Recognition of a thioredoxin surface by a nanobody

A binder for this site on Coprothermobacter thioredoxin faces a surface of mixed chemistry, where helices and loops set charged side chains beside nonpolar ones. Covering such a surface displaces water, and each buried polar group needs a new partner to repay the loss.

The target sequence is: MVEVTAQNFEQEVKSETDKLVLVDFWSEKCEKCMALMPEVEELEKKYADKVKFAKVDAAKDRRFCWSLKVMSLPTFQLYKNGEKVDEITQDVTVDKIEEMINKYL

The starting nanobody is: QVQLQESGGGLVQAGGSLRLSCAASGRTSSILIMGWFRQAPGKEREFVAAVERRSGTIYNADSVKGRFTISRDNAKNTVSLQMNSLKPEDTAVYYCAAEAYIDSGGSIRAYWGQGTQVTVSS

In silico complex, binder last:
């Protein structure tokens, strides 16, 4: 997954127009986030040709996360043509992430 | 698990000052960060300022940098927003927000206050 911060978000997420961009907001202290990570990595392999996977470390970039209205972890945001089109933040599972992706392909 | 209550909103003339306060109750020891968002009519809620509970690290939105100052009182579980040099475009409902653990290392959740109206007239 591409590591994204406030510094490269425009380039890596907002400027991507060929693929959907899934943004994984996580932190090391979020046990649910860490448990999901291997499953999200497998999902990345499955959708690599259609979806760009990015991750944001919320512990290192809290101001940026708050500026994106990310107040809960885990949170996944989906971008299409530089615009956020969907988000999942409660009761997150890899199946729900996949459902969200397929909704916008 | 965490309840937030804002106070200090009101009407003020442009160029004036106002101080908002937010008191947290409930499971306050689980709070990581507290801060403020605002929502003007017809606009999306936007970040204003935040302060980390443990480190005291402060964050400000560029739009309020130099005019608004966030501060904390961990003993009283409060955060305050001093708003100086107010402009009509600062008119909004101001919401206190907190990010807190909801279990012993699992999920993190956002909590919101009811909001307090700030109106800046020319």
């Amino acid at each position: 997954m591409v590591e994204v911060t406030a510094q490269n978000f425009e380039q890596e997420v907002k400027s991507e127009t060929d693929k959907l961009v899934l943004v994984d907001f996580w932190s090391e202290k979020c046990e649910k986030c860490m448990a999901l990570m291997p499953e999200v990595e497998e999902l990345e392999k499955k959708y690599a040709d259609k979806v760009k996977f990015a991750k944001v470390d919320a512990a290192k970039d809290r101001r940026f996360c708050w500026s994106l209205k990310v107040m809960s972890l885990p949170t996944f945001q989906l971008y299409k043509n530089g615009e956020k089109v969907d988000e999942i933040t409660q009761d997150v599972t890899v199946d729900k992430i996949e459902e969200m992706i397929n909704k916008y392909l | 698990q965490v309840q937030l209550q804002e106070s200090g909103g009101g009407l003020v003339q442009a160029g004036g000052s106002l101080r908002l306060s937010c008191a947290a109750s409930g499971r306050t020891s689980s709070i990581l960060i507290m801060g403020w968002f605002r929502q003007a009519p017809g606009k999306e809620r936007e970040f204003v300022a935040a302060v980390e509970r443990r480190s005291g690290t402060i964050y400000n939105a560029d739009s309020v940098k130099g005019r608004f100052t966030i501060s904390r009182d961990n003993a009283k579980n409060t955060v305050s927003l001093q708003m100086n040099s107010l402009k009509p475009e600062d008119t909004a409902v101001y919401y206190c927000a907190a990010e807190a653990y909801i279990d012993s290392g699992g999920s993190i959740r956002a909590y919101w206050g009811q909001g307090t109206q700030v109106t800046v007239s020319s």

Every structure and every verdict on binding here comes from computation, not experiment. Residues are numbered sequentially along each chain rather than by an antibody scheme. Each variant carries substitutions in the best nanobody so far, the incumbent, and is judged against it.

The first variant combines M34I in CDR1 with Y59T in CDR2. The starting nanobody cannot be placed reliably on the target, so neither old residue has assignable contacts. With these substitutions, the binder is predicted to grip the target about the same. Its placement remains uncertain, and the starting design is retained.

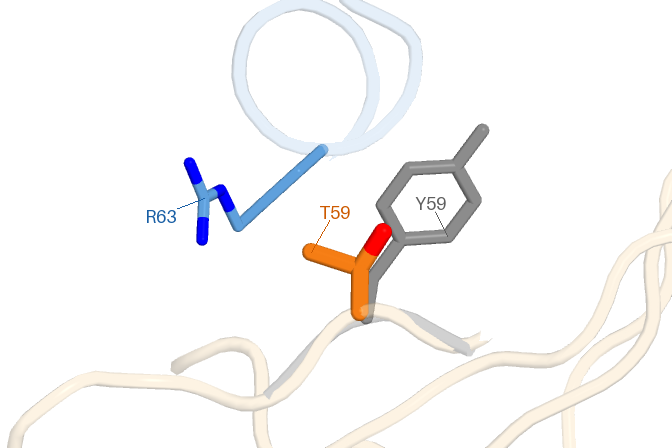
Y59T is shown near target Arg63 with the old binder laid onto the new pose, the old side chain in gray, the new one in orange and the target in blue. Throughout, dashed lines are the polar contacts of just the one model drawn; a bond that most other predictions lack is treated as absent in the text.

I33F and E52Y put aromatic rings in CDR1 and CDR2, again at positions with no established partners. Per the model, the pair probably impairs recognition of the target. No dependable complex emerges to explain why, and both substitutions are dropped.

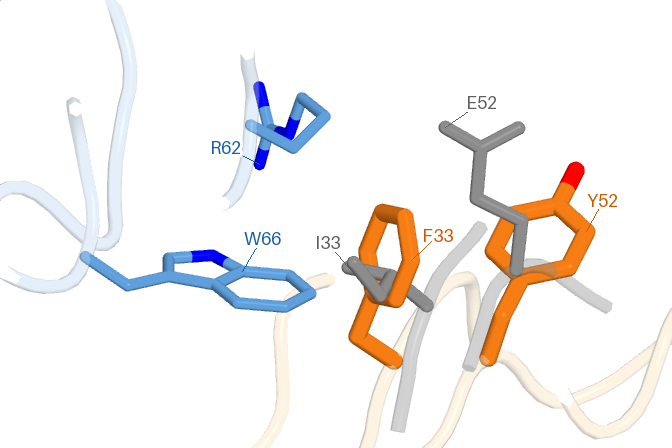
I33F and E52Y are shown with target Arg62 and Trp66.

A50M in CDR2 and S107W in CDR3 enlarge two small residues whose contacts are likewise unknown. Computed binding strength for this variant seems level with the incumbent. The added bulk brings no settled binding mode, and the starting design stays.

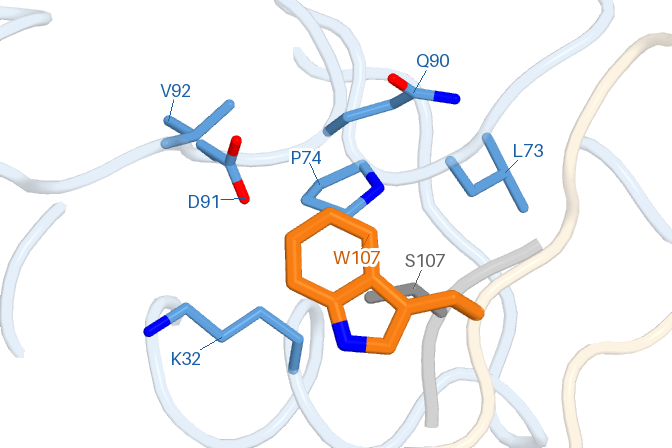
S107W is shown with target Lys32, Leu73, Pro74 and Gln90.

Y101F removes a hydroxyl and S107T adds a methyl group, at CDR3 positions that as yet have no defined contacts. Against the incumbent, the pair is predicted to make a far better binder. A credible complex now appears, in which Thr107 lies against target Lys32 and Pro74 while Phe101 makes no lasting contact. Threonine may add packing or stiffen the loop, and phenylalanine may shape it indirectly, but their contributions cannot be separated. Both are carried forward.

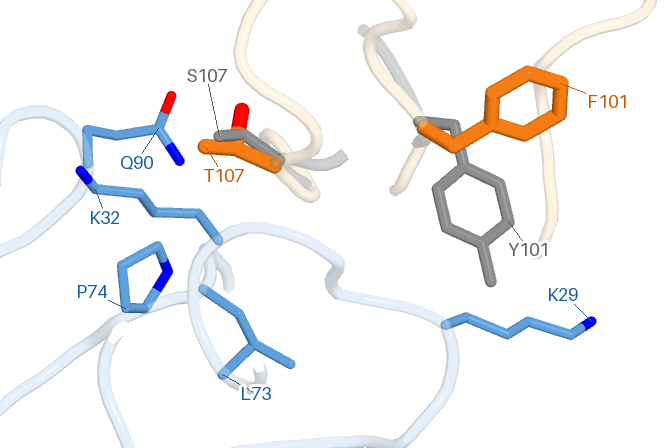
S107T and Y101F are shown with target Lys29, Lys32, Leu73, Pro74 and Gln90.

E99D and G105I also alter CDR3. Glu99 forms a salt bridge with target Arg62, hydrogen bonds to Trp66 and rests on Met71, while Gly105 only grazes target Lys32. These substitutions are expected to weaken the complex greatly. Asp99 keeps the salt bridge alone. Binder Tyr59 loses target Arg62 and Trp66, although binder Phe47 and Ala97 gain packing. Aspartate may be too short to do all that glutamate does, but Ile105, still scarcely in contact, could share the blame. Neither is kept.

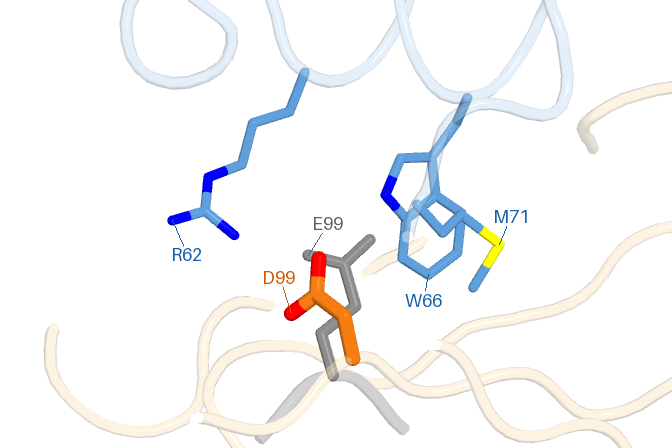
E99D is shown with target Arg62, Trp66 and Met71.

A110I enlarges a CDR3 alanine that sits against target Met71 and hydrogen bonds through its backbone to target Ser72. Versus the incumbent, the variant binds far worse in the prediction. It no longer docks convincingly, which suggests that a branched side chain does not fit where the two chains approach so closely. Alanine stays.

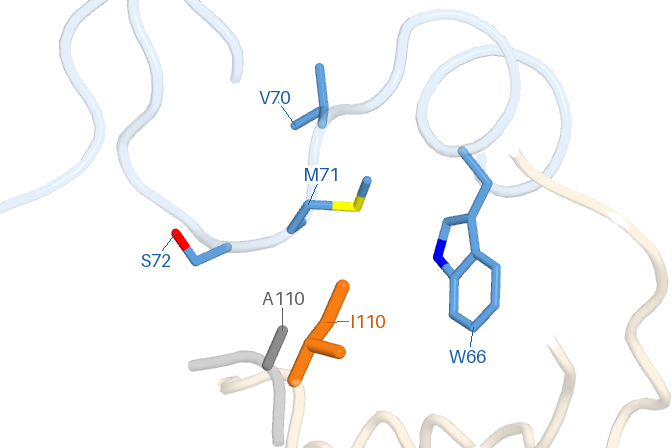
A110I is shown with target Trp66, Val70, Met71 and Ser72.

Y59Q replaces a CDR2 ring lying against target Arg62, Arg63 and Trp66, and G106I replaces a CDR3 glycine whose backbone pairs with that of target Glu31 and Lys32. With both, the binder is predicted to grip the target far worse. No reliable complex remains. Lost aromatic packing or a distorted loop could each be responsible, and the incumbent stands.

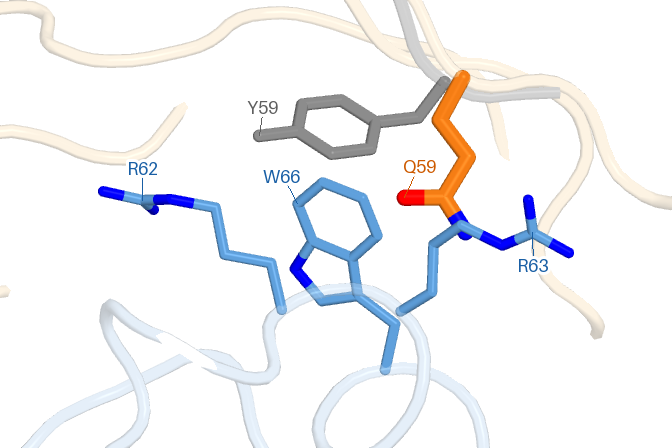
Y59Q is shown with target Arg62, Arg63 and Trp66, with the variant laid onto the earlier design's pose.

I108T makes a CDR3 side chain smaller and polar. Ile108 touches target Lys29 and Leu73, and its backbone hydrogen bonds to the Leu73 backbone and to target Gln90. Per the model, the substitution probably enhances recognition by a wide margin. Thr108 keeps the backbone pairing and adds a side-chain hydrogen bond to the Leu73 main chain. Threonine retains the beta-branching that suits an extended strand, and its hydroxyl plausibly satisfies a polar group that isoleucine cannot.

The wider interface adjusts too. Binder Ala97 and Glu99 settle against target Trp66 as Tyr59 leaves it, a backbone bond from binder Arg45 replaces Glu44 packing at target Lys69, and binder Gly106 gives up its bond to target Glu31. This variant becomes the incumbent.

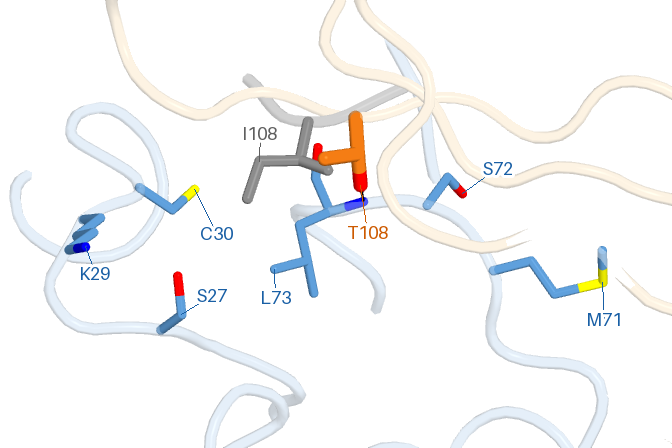
I108T is shown with target Lys29, Cys30, Met71, Ser72 and Leu73.

Y59D and G105N change a tyrosine now resting on target Arg63 and a glycine now paired, backbone to backbone, with target Glu31. Predicted binding strength seems lower than for the incumbent. Both contacts survive, and Asn105 adds packing against Glu31. Target Arg63 gains binder Ile33 and Glu52 as partners but loses its bond to the binder's Asn60 backbone. That rearrangement may be a poor exchange for the ring, though the contacts do not settle the cause. The pair is dropped.

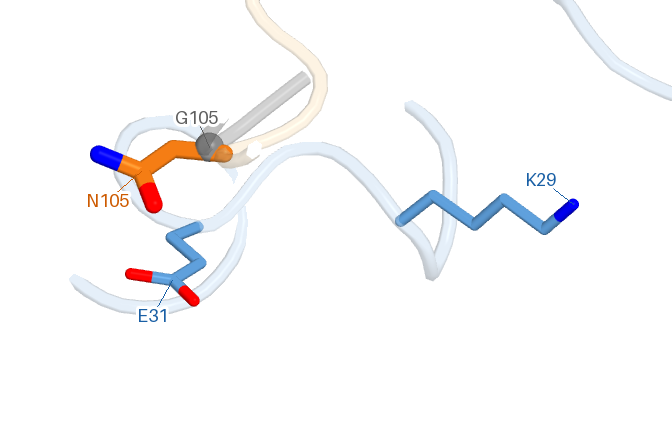
G105N is shown with target Lys29 and Glu31.

G105R alone places a long, positive side chain on the glycine that bonds to the backbone of target Glu31. Against the incumbent, it is predicted to leave binding essentially unchanged. Arg105 keeps that bond and leans on Glu31, while binder Ile33 loses contact with target Arg62. The position appears to have room for a side chain without profiting from this one, and glycine is retained.

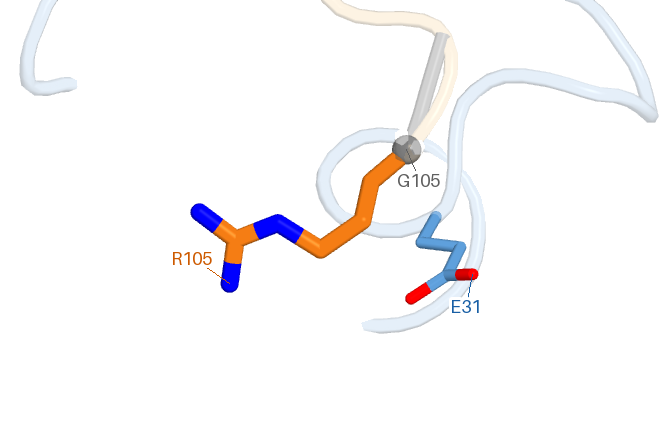
G105R is shown with target Glu31.

T107G and T108Y replace neighboring CDR3 threonines. Thr107 now only brushes target Lys32, Leu73 and Pro74, whereas Thr108 holds the Leu73 backbone through both main chain and hydroxyl. The pair is expected to weaken the complex severely. Gly107 makes only glancing contacts. Tyr108 keeps the main-chain bond, touches Leu73 and hydrogen bonds to target Ser27, but binder Arg45, Gly105 and Ala110 lose their backbone bonds to target Lys69, Glu31 and Met71, respectively. A bulky ring beside a flexible glycine may shift the loop out of alignment. Both threonines stay.

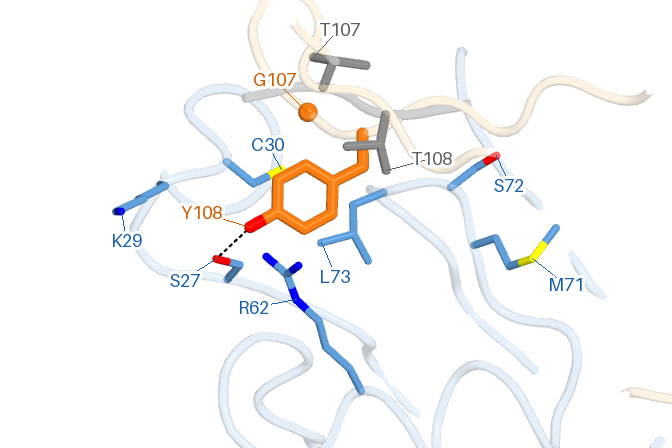
T108Y and T107G are shown with target Ser27, Cys30, Met71 and Leu73.

I33L reshapes a CDR1 residue touching target Arg62 and Trp66, and A100V enlarges a CDR3 residue with no persistent target contact. Versus the incumbent, the modelled variant binds better. Leu33 touches only Trp66, and Val100 still has no steady partner, so the contacts offer no clear explanation. A better fit against the indole or firmer internal support for CDR3 is possible. Both substitutions are carried forward.

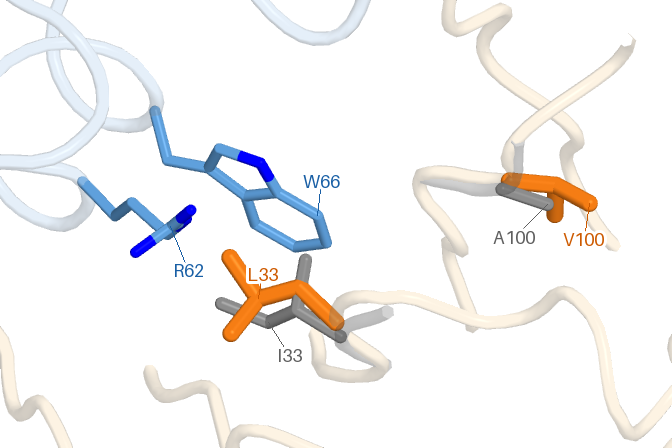
I33L and A100V are shown with target Arg62 and Trp66.

L32F enlarges a CDR1 leucine lying on target Arg62, while E99G removes the side chain that hydrogen bonds to target Trp66 and packs against it and Met71. With this pair, the binder is expected to grip the target far worse. Phe32 and Gly99 merely skim the surface, and binder Ala110 loses its backbone pairing with Met71, although binder Ala97 and Thr108 gain contacts there. Losing the glutamate is a likely cause, with a poorly fitting ring a possible addition. Neither is kept.

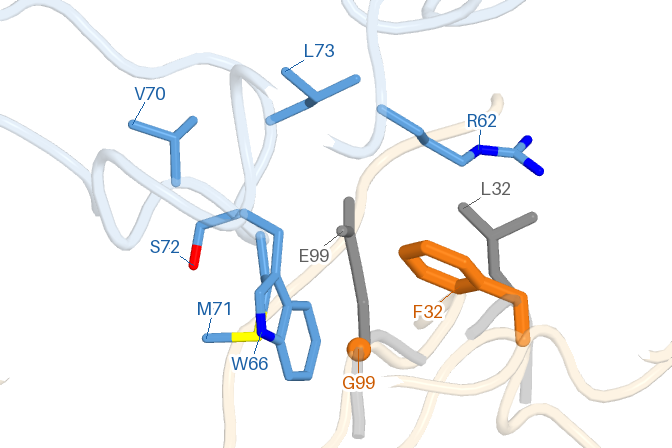
E99G and L32F are shown with target Arg62, Trp66 and Met71.

G35Y and E99W introduce large aromatics at a CDR1 glycine that hardly reaches target Trp66 and at the glutamate that engages Trp66 and Met71. Per the model, they probably impair recognition severely. The nanobody adopts a different pose, with Tyr35 against target Pro38 and bonded to the target's Met34 backbone, and Trp99 among target Trp26, Met34, Met37, Glu41 and Lys55. The rings may fill the space that Trp66 needs, so the new contacts would reflect displacement from the original site. The incumbent stands.

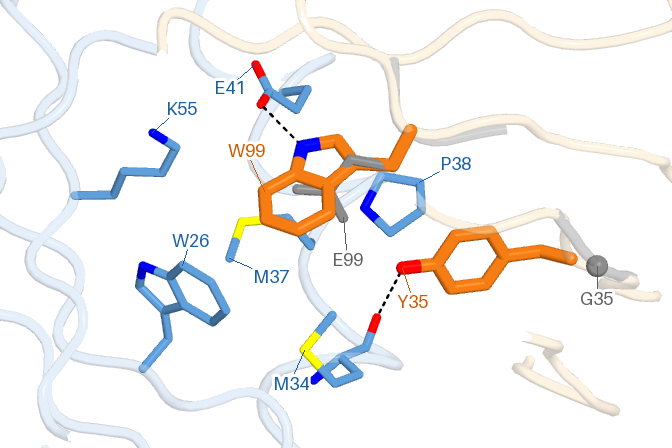
E99W and G35Y are shown with target Trp26, Met34, Met37, Pro38, Glu41 and Lys55, with the old binder laid onto the new pose.

T57I changes a CDR2 residue without a regular target partner, and G105R revisits the glycine bonded to the target's Glu31 backbone. Modelled binding strength seems level with the incumbent. Ile57 remains unengaged, while Arg105 keeps the bond and adds packing and a salt bridge to Glu31. Such an ion pair may barely repay the cost of ordering and desolvating its partners. Neither substitution is adopted.

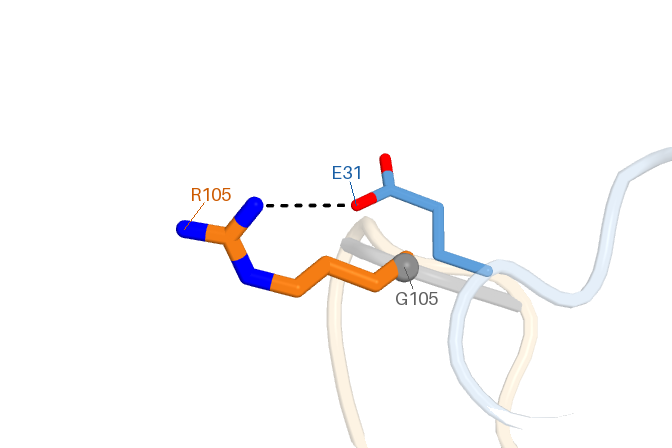
G105R is shown beside target Glu31.

Y59H alters the ring now lying on target Arg62 and Arg63, and G106D adds a carboxylate at a glycine that lightly touches target Lys29 and Cys30. Against the incumbent, the result is predicted to be a far poorer binder. His59 retains only Arg63, and binder Leu32 also loses Arg62. Asp106 takes over the backbone bond to target Glu31 from Gly105, bringing two negative charges together. Repulsion and reduced coverage of Arg62 may both contribute, despite renewed packing by binder Thr107. The pair is dropped.

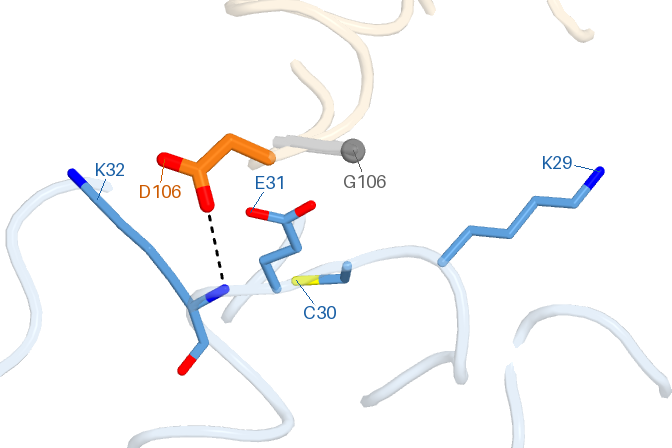
G106D is shown with target Lys29, Cys30, Glu31 and Lys32.

G105D and R109Y replace the glycine paired with target Glu31 and a CDR3 arginine in faint contact with target Met71, Ser72 and Gln90. They are expected to weaken the complex greatly. Asp105 keeps the backbone bond and Tyr109 rests on Gln90. Despite gains elsewhere, binder Ala110 loses its backbone pairing with Met71 and binder Leu32 leaves target Arg62. An acid near Glu31 may be unfavorable, or the ring may disturb the adjoining strand. Neither is kept.

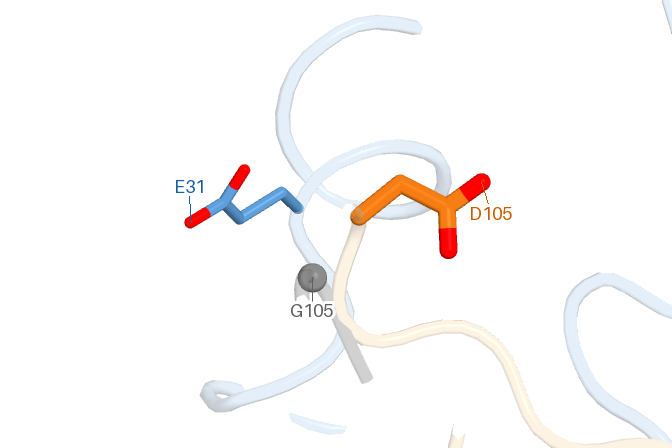
G105D is shown with target Glu31.

G106P accompanies R109Y in another CDR3 variant. Both old residues make only marginal contacts, the glycine with target Lys29 and Cys30 and the arginine with target Met71, Ser72 and Gln90. Versus the incumbent, the variant is computed to bind far worse. It has no trustworthy placement. Proline restricts the backbone and may forbid the turn that glycine allows, although the tyrosine is also suspect. The incumbent stands.

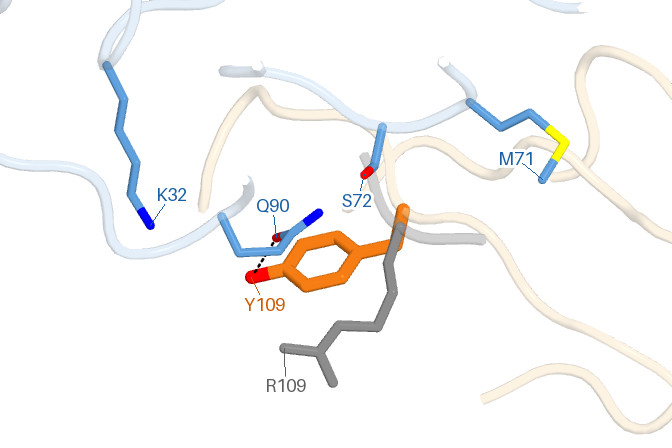
R109Y is shown with target Lys32, Met71, Ser72 and Gln90.

Y59L and R109S replace the ring on target Arg62 and Arg63 and shorten the arginine that skims target Met71, Ser72 and Gln90. With these substitutions, the binder is predicted to grip the target worse. Ser109 hydrogen bonds to Gln90, and Leu59 touches only Arg63. Binder Leu33 and Phe47 gain packing, but Arg63 loses its bond to the binder's Asn60 backbone and its salt bridge with binder Asp62. Those polar losses may outweigh the gains, and the pair is dropped.

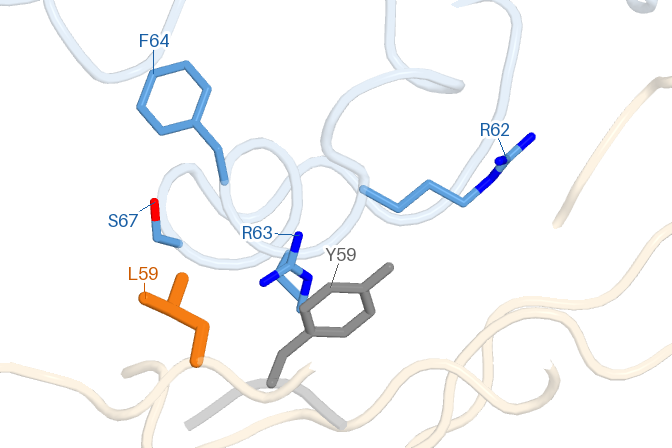
Y59L is shown with target Arg62, Arg63, Phe64 and Ser67.

The best design overall carries I33L, A100V, Y101F, S107T and I108T. Its interface is modelled with confidence, and it is predicted to bind far better than the starting nanobody.

Its sequence is: QVQLQESGGGLVQAGGSLRLSCAASGRTSSILLMGWFRQAPGKEREFVAAVERRSGTIYNADSVKGRFTISRDNAKNTVSLQMNSLKPEDTAVYYCAAEVFIDSGGTTRAYWGQGTQVTVSS

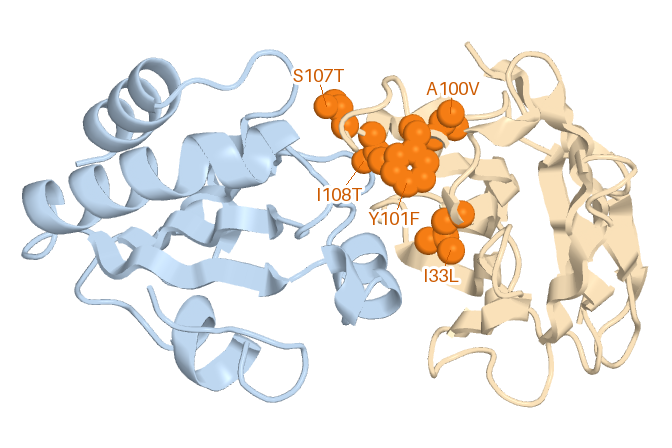
The final complex is shown with the target in pale blue, the binder in pale orange and the side chains that differ from the start as orange spheres.

The predictions favor a binder that encloses target Trp66 and Met71 and lays its CDR3 backbone along the target loop from Met71 to Leu73. Binder Leu33, Phe37, Phe47, Ala50 and Ala97 surround the tryptophan, Phe37 and Trp112 meet the methionine, and Glu99 has the reach to contact both. The clearest preferences, each isolated by a single substitution, are threonine at binder position 108, with a hydroxyl for the target backbone, and a small alanine at 110. Phe101 with Thr107, and Leu33 with Val100, are supported only as pairs.

Around this core, the predictions favor keeping binder Tyr59 and Leu32 against the target's arginines, with binder Glu52, Asp62 and Glu44 opposite target Arg62, Arg63 and Lys69, respectively. Binder position 105 accepts arginine without benefit. Evidence from paired substitutions advises against acids at 105 or 106 near target Glu31, large rings at 35, 99 or 108, shortening Glu99, and replacing Gly106 or Arg109. In these models, added contacts seldom compensate for disturbing the backbone hydrogen bonds that align the two proteins.